Student: What is the starting design, and how does it sit on its target?

The target is a bacterial HTH ArsR-type domain-containing protein: MTMVAGPPWDGLDKIIHVRARLGIVASLAARGAMSFGDLKETLEMSDGNLSVHVRTLEEAGYLEVTKEFVRRRPRTTMRLTTRGEQAFRDYVDCLESIVSPNNKR

The binder is a nanobody: EVQLLESGGGLVQPGGSLRLSCAASGRITFLLMVAWFRQAPGKERELVSEINWNGNIYYADSVKGRFTISRDNSKNTLYLQMNSLKPEDTAVYYCNALVVVGRRIGLYWGQGTLVTVSS

Predicted complex (target, then binder):
């Protein structure tokens, strides 16, 4: 571990460490798969804003979009990938080291 | 559960000042990213000011030099000092925060506080 490289914040995943995207990732981590509508309502985001950030996370390999049919209706569901789950755990670990370097909670 | 509660809104004349507060309650390890947004009637919610993850502060061009964002981590409270208020500042003001609780992180909005700038 190179403690002399840049500020401690350099270890925070820049794709995740954005207000909207952290909200998306944290929601999916806590609740599992969510529809686009449920995620939009939970985060109180516009369709356009949410779509842009979901696309960024999907392109990074952090979430996947699955189209399902519920009672003969299409439903778009988002879920963290294994890579996304690990990236979020690493993000939380990094954050804890920044705020509580001797004793984490 | 985490709640954000804004206060300090009201009716003020042009050129006046108001200080908004946003108190975070519940089990909180700390506030990671904090911001003030506003929404005027018929308009989209817009970012007014933000304290970033590295402590840097952002202000929208329309409020630079007139508004000051600050925080008190010991009280889990975010502030917005609004000076030289103009009718164009009339809006519902919302606080927004990424809140850390143990190893969980959530995005929270307050319910808003109305600021009216009118003679």
């Amino acid at each position: 571990m190179t403690m002399v490289a840049g500020p401690p914040w350099d270890g925070l995943d820049k794709i995740i460490h954005v207000r909207a995207r952290l909200g998306i990732v944290a929601s999916l981590a806590a609740r599992g798969a969510m529809s686009f509508g449920d995620l939009k309502e939970t985060l109180e985001m516009s369709d356009g804003n949410l779509s842009v950030h979901v696309r960024t996370l999907e392109e990074a390999g952090y979430l996947e979009v699955t189209k399902e049919f519920v009672r003969r209706r299409p439903r778009t569901t988002m879920r963290l990938t294994t890579r996304g789950e690990q990236a979020f755990r690493d993000y939380v670990d990094c954050l804890e080291s920044i705020v509580s370097p001797n004793n984490k909670r | 559960e985490v709640q954000l509660l804004e206060s300090g809104g009201g009716l003020v004349q042009p050129g006046g000042s108001l200080r908004l507060s946003c108190a975070a309650s519940g089990r909180i390890t700390f506030l990671l990213m904090v911001a003030w947004f506003r929404q005027a009637p018929g308009k989209e919610r817009e970012l007014v000011s933000e304290i970033n993850w590295n402590g840097n502060i952002y202000y929208a061009d329309s409020v630079k030099g007139r508004f000051t964002i600050s925080r008190d981590n010991s009280k889990n409270t975010l502030y917005l000092q609004m000076n030289s208020l103009k009718p164009e500042d009339t809006a519902v003001y919302y606080c927004n925060a990424l809140v850390v609780v143990g190893r969980r992180i959530g995005l929270y909005w307050g319910q808003g506080t109305l600021v009216t700038v009118s003679s």

Tutor: Numbering runs sequentially along each chain, without an antibody scheme. All the structures and changes in binding here are predictions, not measurements.

The target's Arg19 lies among the binder's Met33, Phe37, Glu50, Asn96, Leu98 and Leu107, forming a salt bridge with Glu50. From CDR1, Phe30 and Leu32 rest on the target's helical Val99 and Leu95. From CDR2, Trp53 and Asn54 meet its Trp9. In CDR3, Ile105 touches the target's Leu22 and Tyr91, while Arg103 pairs with its Asp93 and Glu96. Framework residues Arg45 and Trp109 reach the target's Glu44.

Student: What does N54Q do?

Tutor: Computed binding goes down. In CDR2, Asn54 lies against the target's Trp9. Glutamine keeps the amide and adds a methylene, but the mutant cannot be placed reliably, so its contacts offer no explanation. The starting design remains the incumbent, the best so far.

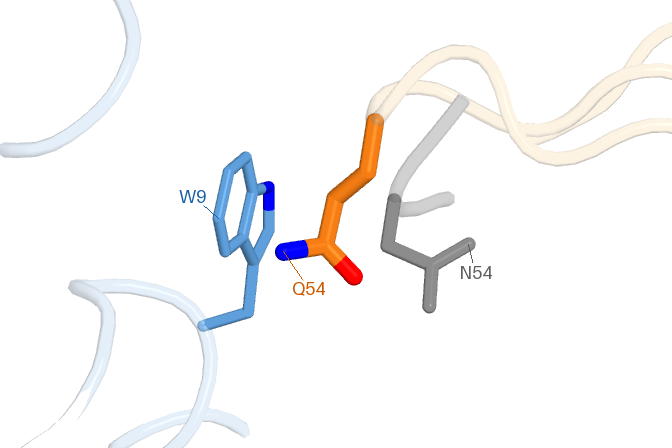
N54Q beside the target's Trp9, with the mutant laid onto the earlier pose, the old side chain gray, the new one orange and target residues blue. Only one of the repeated predictions is pictured each time, with dashes for its possible hydrogen bonds; some don't hold up in repeat predictions, and the text doesn't count them.

Student: And M33Q, in CDR1?

Tutor: This lowers computed binding too. Met33 lies against the target's His17 and Arg19, whereas the glutamine mutant has no dependable pose. Glutamine is similar in length but polar, so the site may prefer a nonpolar surface.

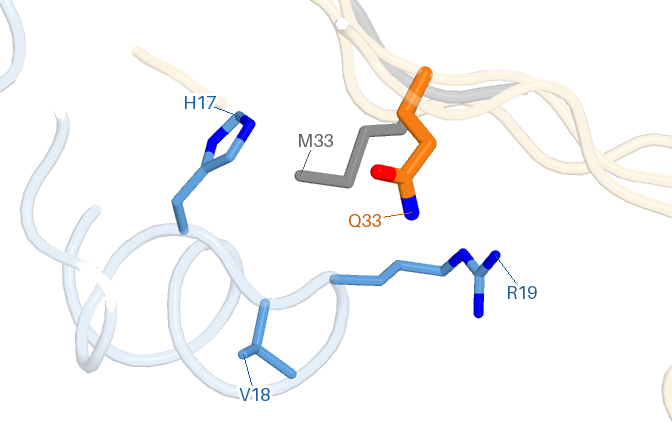
M33Q laid onto the earlier pose, near the target's His17, Val18 and Arg19.

Student: How does I105L fare?

Tutor: Down goes computed binding. Ile105 in CDR3 touches the target's Leu22 and Tyr91; with leucine, the arrangement is uncertain. The two are isomers that branch at different carbons, which suggests that shape matters here beyond hydrophobicity.

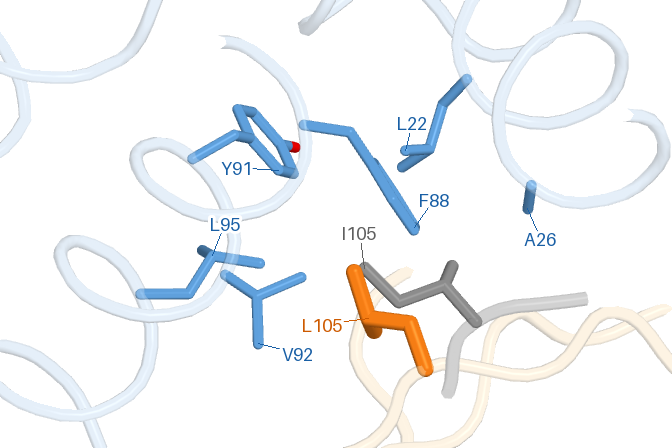
I105L with target residues including Leu22, Phe88 and Tyr91.

Student: What about M33F?

Tutor: Computed binding goes up, and this mutant becomes the incumbent. Phe33 keeps methionine's contacts with the target's His17 and Arg19 and adds Val18 and Leu22. A rigid, nonpolar ring plausibly fills this space more completely.

Elsewhere, the binder's Leu32, Arg45 and Leu98 gain packing against the target's Leu22, Glu44 and Gly23, respectively, while Leu107 loses its packing on Leu43.

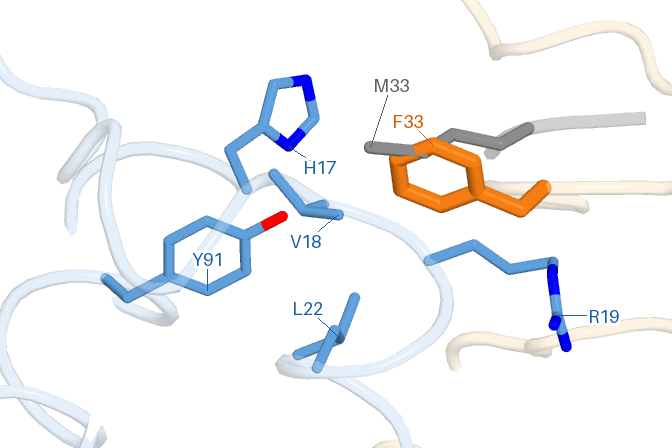
M33F among the target's His17, Val18, Arg19, Leu22 and Tyr91.

Student: With Phe33 in place, what does L98G do?

Tutor: Computed binding drops sharply. The binder's Leu98, in CDR3, covers the target's Arg19, Leu22 and Gly23, and no credible pose emerges with glycine. Removing the side chain probably leaves a hole against that helix and may also loosen the loop.

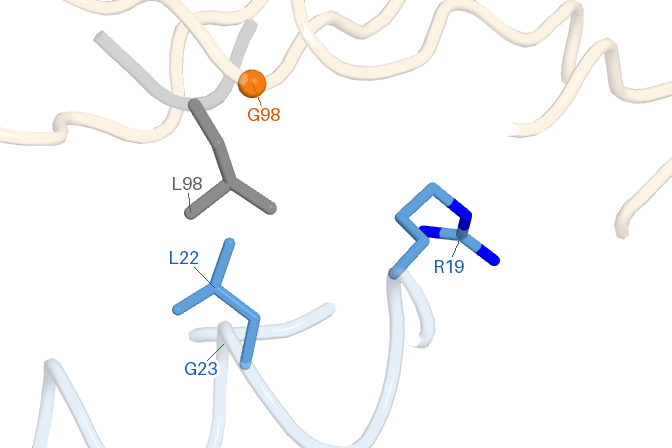
L98G opposite the target's Arg19, Leu22 and Gly23.

Student: What happens with W53Y in CDR2?

Tutor: Computed binding is about level, so the incumbent stays. In the incumbent, Trp53 touches the target's Leu12, His17 and Ile98 and hydrogen-bonds to His17. Tyr53 lies against Trp9 and His17 without that bond. One set of aromatic contacts seems to substitute for the other.

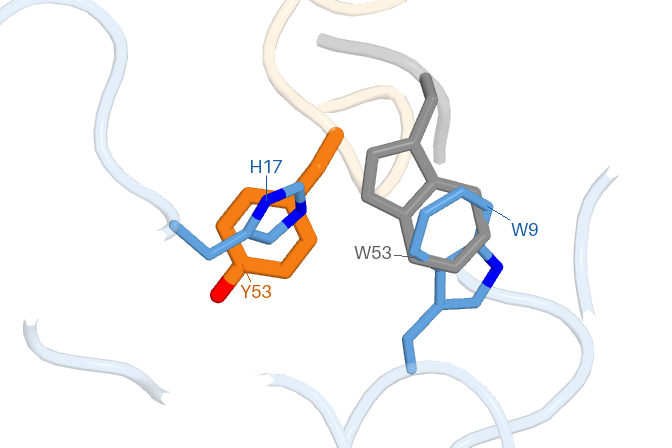
W53Y near the target's Trp9 and His17, with the old binder laid onto the new pose.

Student: And F33Y?

Tutor: There is a large fall in computed binding. Phe33 nestles against the target's His17, Val18, Arg19 and Leu22, but the tyrosine mutant's position is unresolved. Only a hydroxyl has been added, so I would infer that it lacks either room or a hydrogen-bond partner.

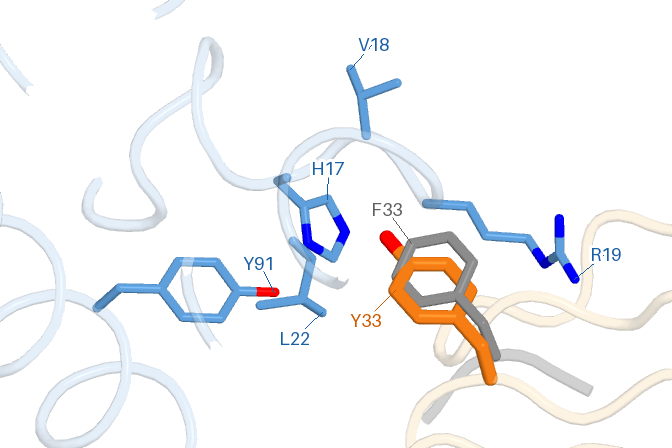
F33Y with the target's His17, Val18, Arg19, Leu22 and Tyr91.

Student: How does I105M turn out?

Tutor: Computed binding goes far down. Ile105 now sits against the target's Ala26, Phe88 and Tyr91, and the methionine mutant yields no trustworthy placement. Methionine is hydrophobic but unbranched and flexible. Like leucine, it may miss the compact fit of isoleucine.

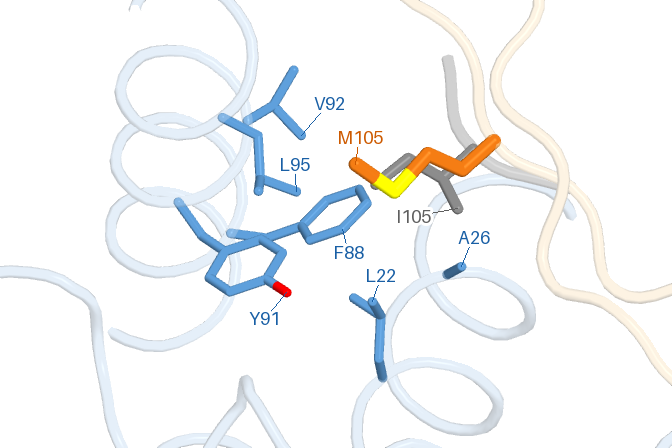
I105M facing target residues including Ala26, Phe88 and Tyr91.

Student: What does W53F give?

Tutor: It raises computed binding and joins Phe33 in the incumbent. Phe53 keeps the target's His17 and Ile98, gives up Leu12 and the hydrogen bond, and reaches Leu95 and Val99. A ring with no polar group may suit that hydrophobic helix face better than either tryptophan or tyrosine.

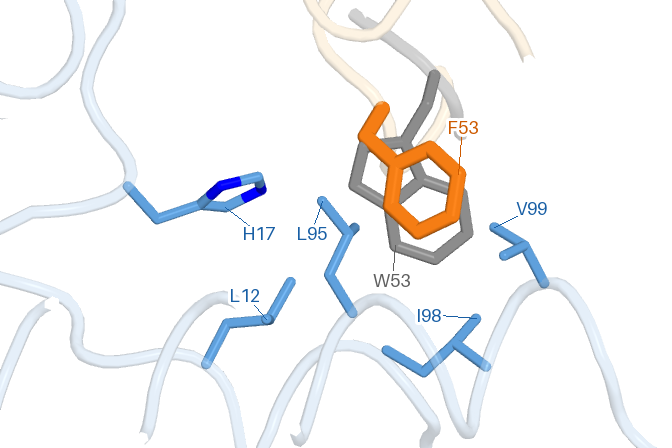
W53F among the target's Leu12, His17, Leu95, Ile98 and Val99.

Student: What about L32P, in CDR1?

Tutor: Computed binding declines. Leu32 spans the target's Leu22 and Leu95, while proline reaches only Leu22. The binder's Ile105 picks up the target's Val92, apparently without compensating. Proline's short reach is a likely cause, though its constrained backbone could also contribute.

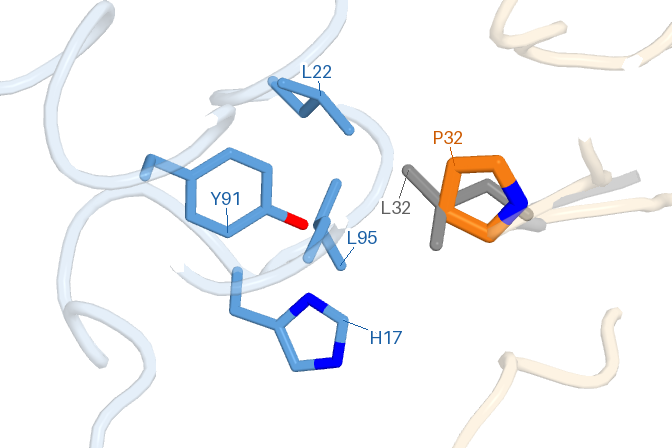
L32P near the target's His17, Leu22, Tyr91 and Leu95.

Student: And I105F?

Tutor: Computed binding goes down steeply. Phe105 retains isoleucine's contacts with the target's Ala26, Phe88 and Tyr91 and adds Leu22, Val92 and Leu95. However, the binder's Arg45 stops packing against Glu44, its Leu98 leaves Arg19, and its Trp109 loses a hydrogen bond to the backbone of the target's Thr42. The bulky ring may shift the binder, gaining contact locally at the expense of the wider interface.

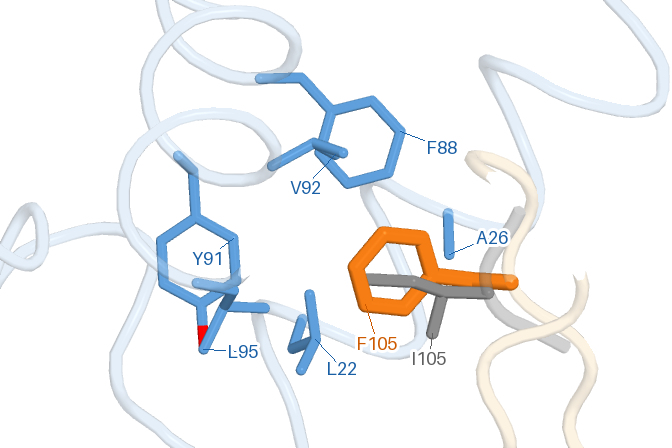
I105F with the target's Leu22, Ala26, Phe88, Tyr91, Val92 and Leu95.

Student: Where does F33I land?

Tutor: Far below the incumbent in computed binding. Phenylalanine's contacts from the target's His17 to Leu22 give way to an undetermined pose. Isoleucine is nonpolar, but it is shorter and branches beside the backbone, so it probably cannot cover the same surface.

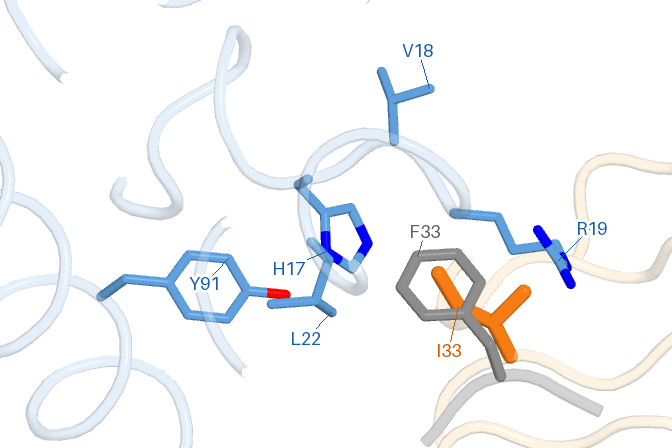
F33I near the target's His17, Val18, Arg19, Leu22 and Tyr91.

Student: What is the result of I105P?

Tutor: Computed binding falls a long way. With proline replacing the isoleucine that meets the target's Ala26, Phe88 and Tyr91, the complex cannot be modelled with confidence. Proline offers less reach and has no backbone NH, so both the packing and the shape of CDR3 may suffer.

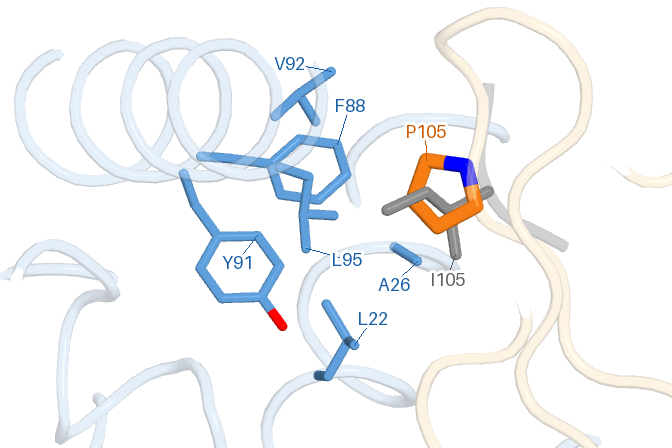
I105P opposite target residues including Ala26, Phe88 and Tyr91.

Student: And L107F, also in CDR3?

Tutor: Computed binding is essentially unchanged, and the incumbent keeps leucine. Leu107 only grazes the target's Gly23, Thr42 and Leu43, while Phe107 makes fuller contact with Gly23 and Leu43. There seems to be room for a ring, but the contacts do not explain why it brings no gain.

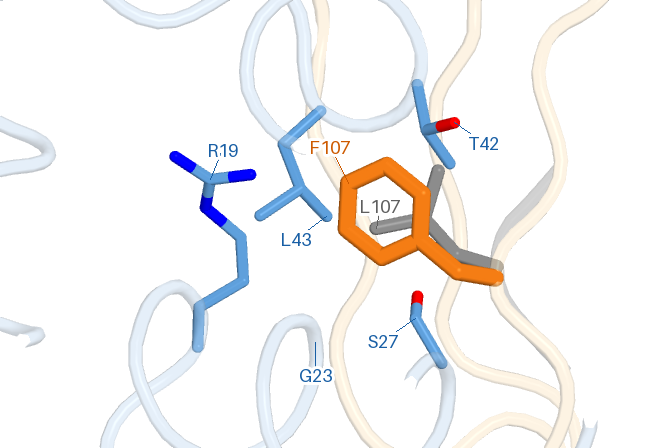
L107F beside the target's Arg19, Gly23, Ser27, Thr42 and Leu43.

Student: What does E50Q do?

Tutor: It sends computed binding sharply down. Glu50 in CDR2 lies against the target's Arg19 and forms a salt bridge with it; the glutamine mutant has no settled placement. Glutamine is nearly the same shape but neutral, which points to the lost charge as the cause.

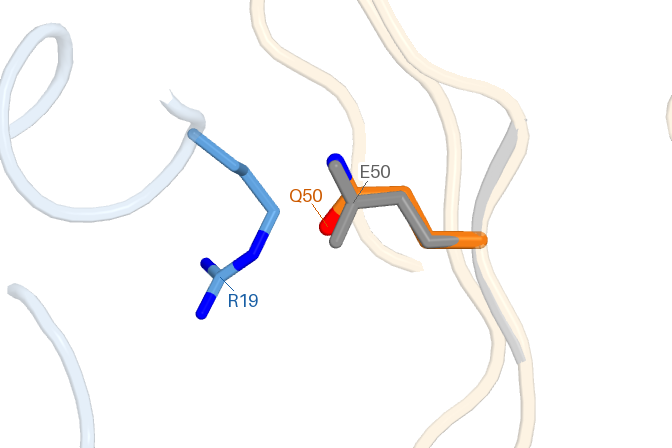
E50Q laid onto the earlier pose, beside the target's Arg19.

Student: How about I105V?

Tutor: Computed binding goes down. Valine keeps the target's Ala26 and touches Leu22, but loses isoleucine's contacts with Phe88 and Tyr91. It branches in the same way with one carbon fewer, and that carbon appears to be needed to reach the aromatic rings.

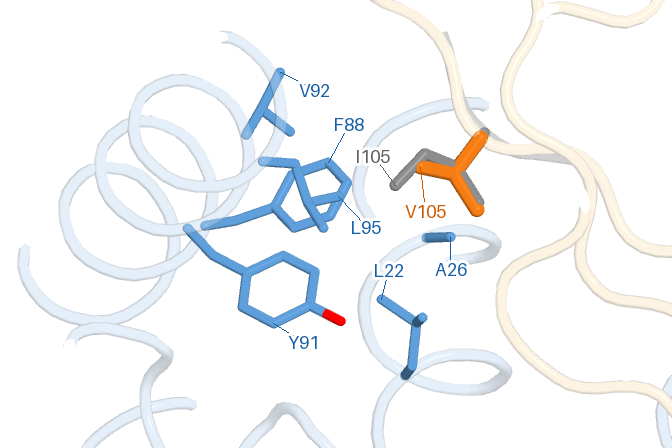
I105V with target residues including Leu22, Ala26, Phe88 and Tyr91.

Student: And F33D?

Tutor: The loss in computed binding is large. The ring that covers the target's His17, Val18, Arg19 and Leu22 is gone, and the prediction gives no clear pose. Although Arg19 is positive, the binder's Glu50 already pairs with it. A short, charged aspartate would probably be costly to bury beside Val18 and Leu22.

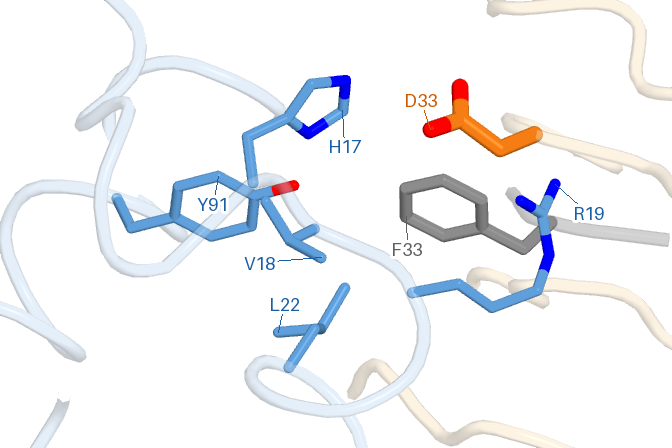
F33D near the target's His17, Val18, Arg19, Leu22 and Tyr91.

Student: What does N54Q do on the present incumbent?

Tutor: This time computed binding goes up, and Gln54 is carried forward. Both asparagine and glutamine touch the target's Trp9 and hydrogen-bond to His17, so the contacts alone do not account for the gain.

The same substitution lowered computed binding in the starting design, which lacked Phe33, Phe53 and the bond from position 54 to His17. Perhaps the longer amide suits the altered surroundings, but neither phenylalanine can be singled out as the reason.

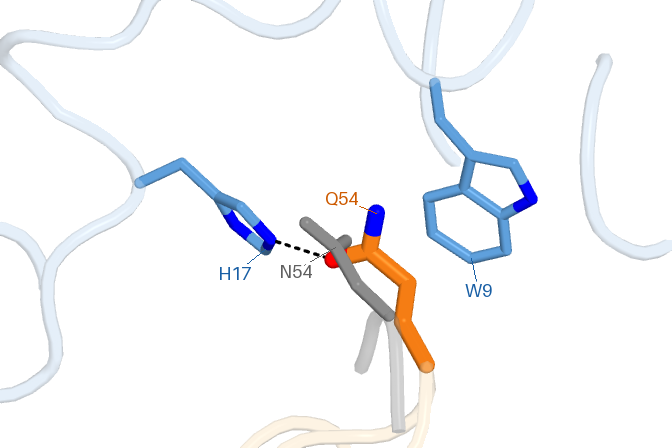
N54Q beside the target's Trp9 and His17.

Student: What about F30L, in CDR1?

Tutor: Computed binding rises, making this mutant the incumbent. Phe30 rests on the target's Val99, which Leu30 merely brushes, and the binder's Asn96 loses its hydrogen bond to the target's Arg19. These losses do not explain the improvement. Conceivably the smaller side chain lets its neighbors settle better.

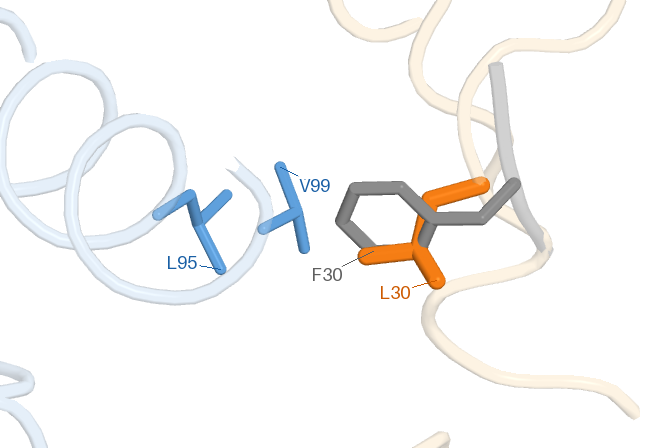
F30L near the target's Leu95 and Val99.

Student: Which design is best overall?

Tutor: The one carrying F30L/M33F/W53F/N54Q. Its computed binding is far above that of the starting design, and its interface is predicted with confidence.

Its sequence is: EVQLLESGGGLVQPGGSLRLSCAASGRITLLLFVAWFRQAPGKERELVSEINFQGNIYYADSVKGRFTISRDNSKNTLYLQMNSLKPEDTAVYYCNALVVVGRRIGLYWGQGTLVTVSS

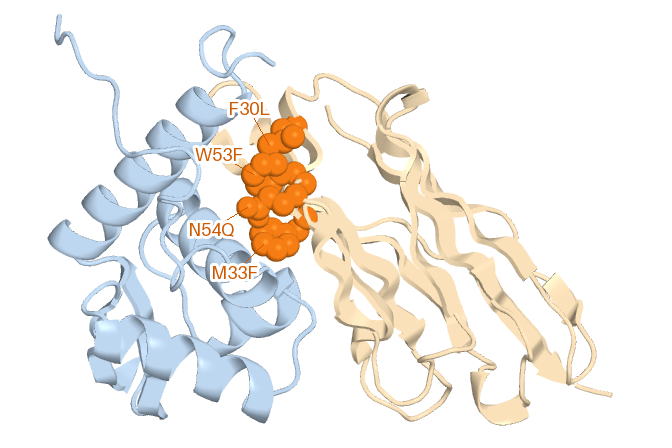
The whole final complex, with the target pale blue, the binder pale orange and the side chains that differ from the start as orange spheres.

Student: So what does this target want from a binder?

Tutor: The predictions favor a negative charge and close nonpolar packing around the target's Arg19 and Leu22. On the binder, that means Glu50 for the salt bridge, Phe33 across the stretch from His17 to Leu22, Leu98 over Gly23, and Leu32 linking Leu22 to Leu95. Position 105 favors isoleucine against the target's Ala26, Phe88 and Tyr91.

Phenylalanine is preferred at binder position 53, between the target's His17 and its hydrophobic Leu95 and Ile98. Gln54 bonds to His17, but is favored only in the later background. Position 30 does better with leucine than phenylalanine, while 107 accepts either. The binder's Arg45, Arg103 and Trp109 keep polar contacts with the target, and its Phe37 stays against Arg19, though no mutant tests their importance.

The predictions argue against neutralizing Glu50, stripping Leu98 to glycine, putting proline at 32 or 105, and placing polar groups or isoleucine at 33. Even other hydrophobic residues fare worse at 105, so the aim is a side chain that fits its site without disturbing the contacts around it.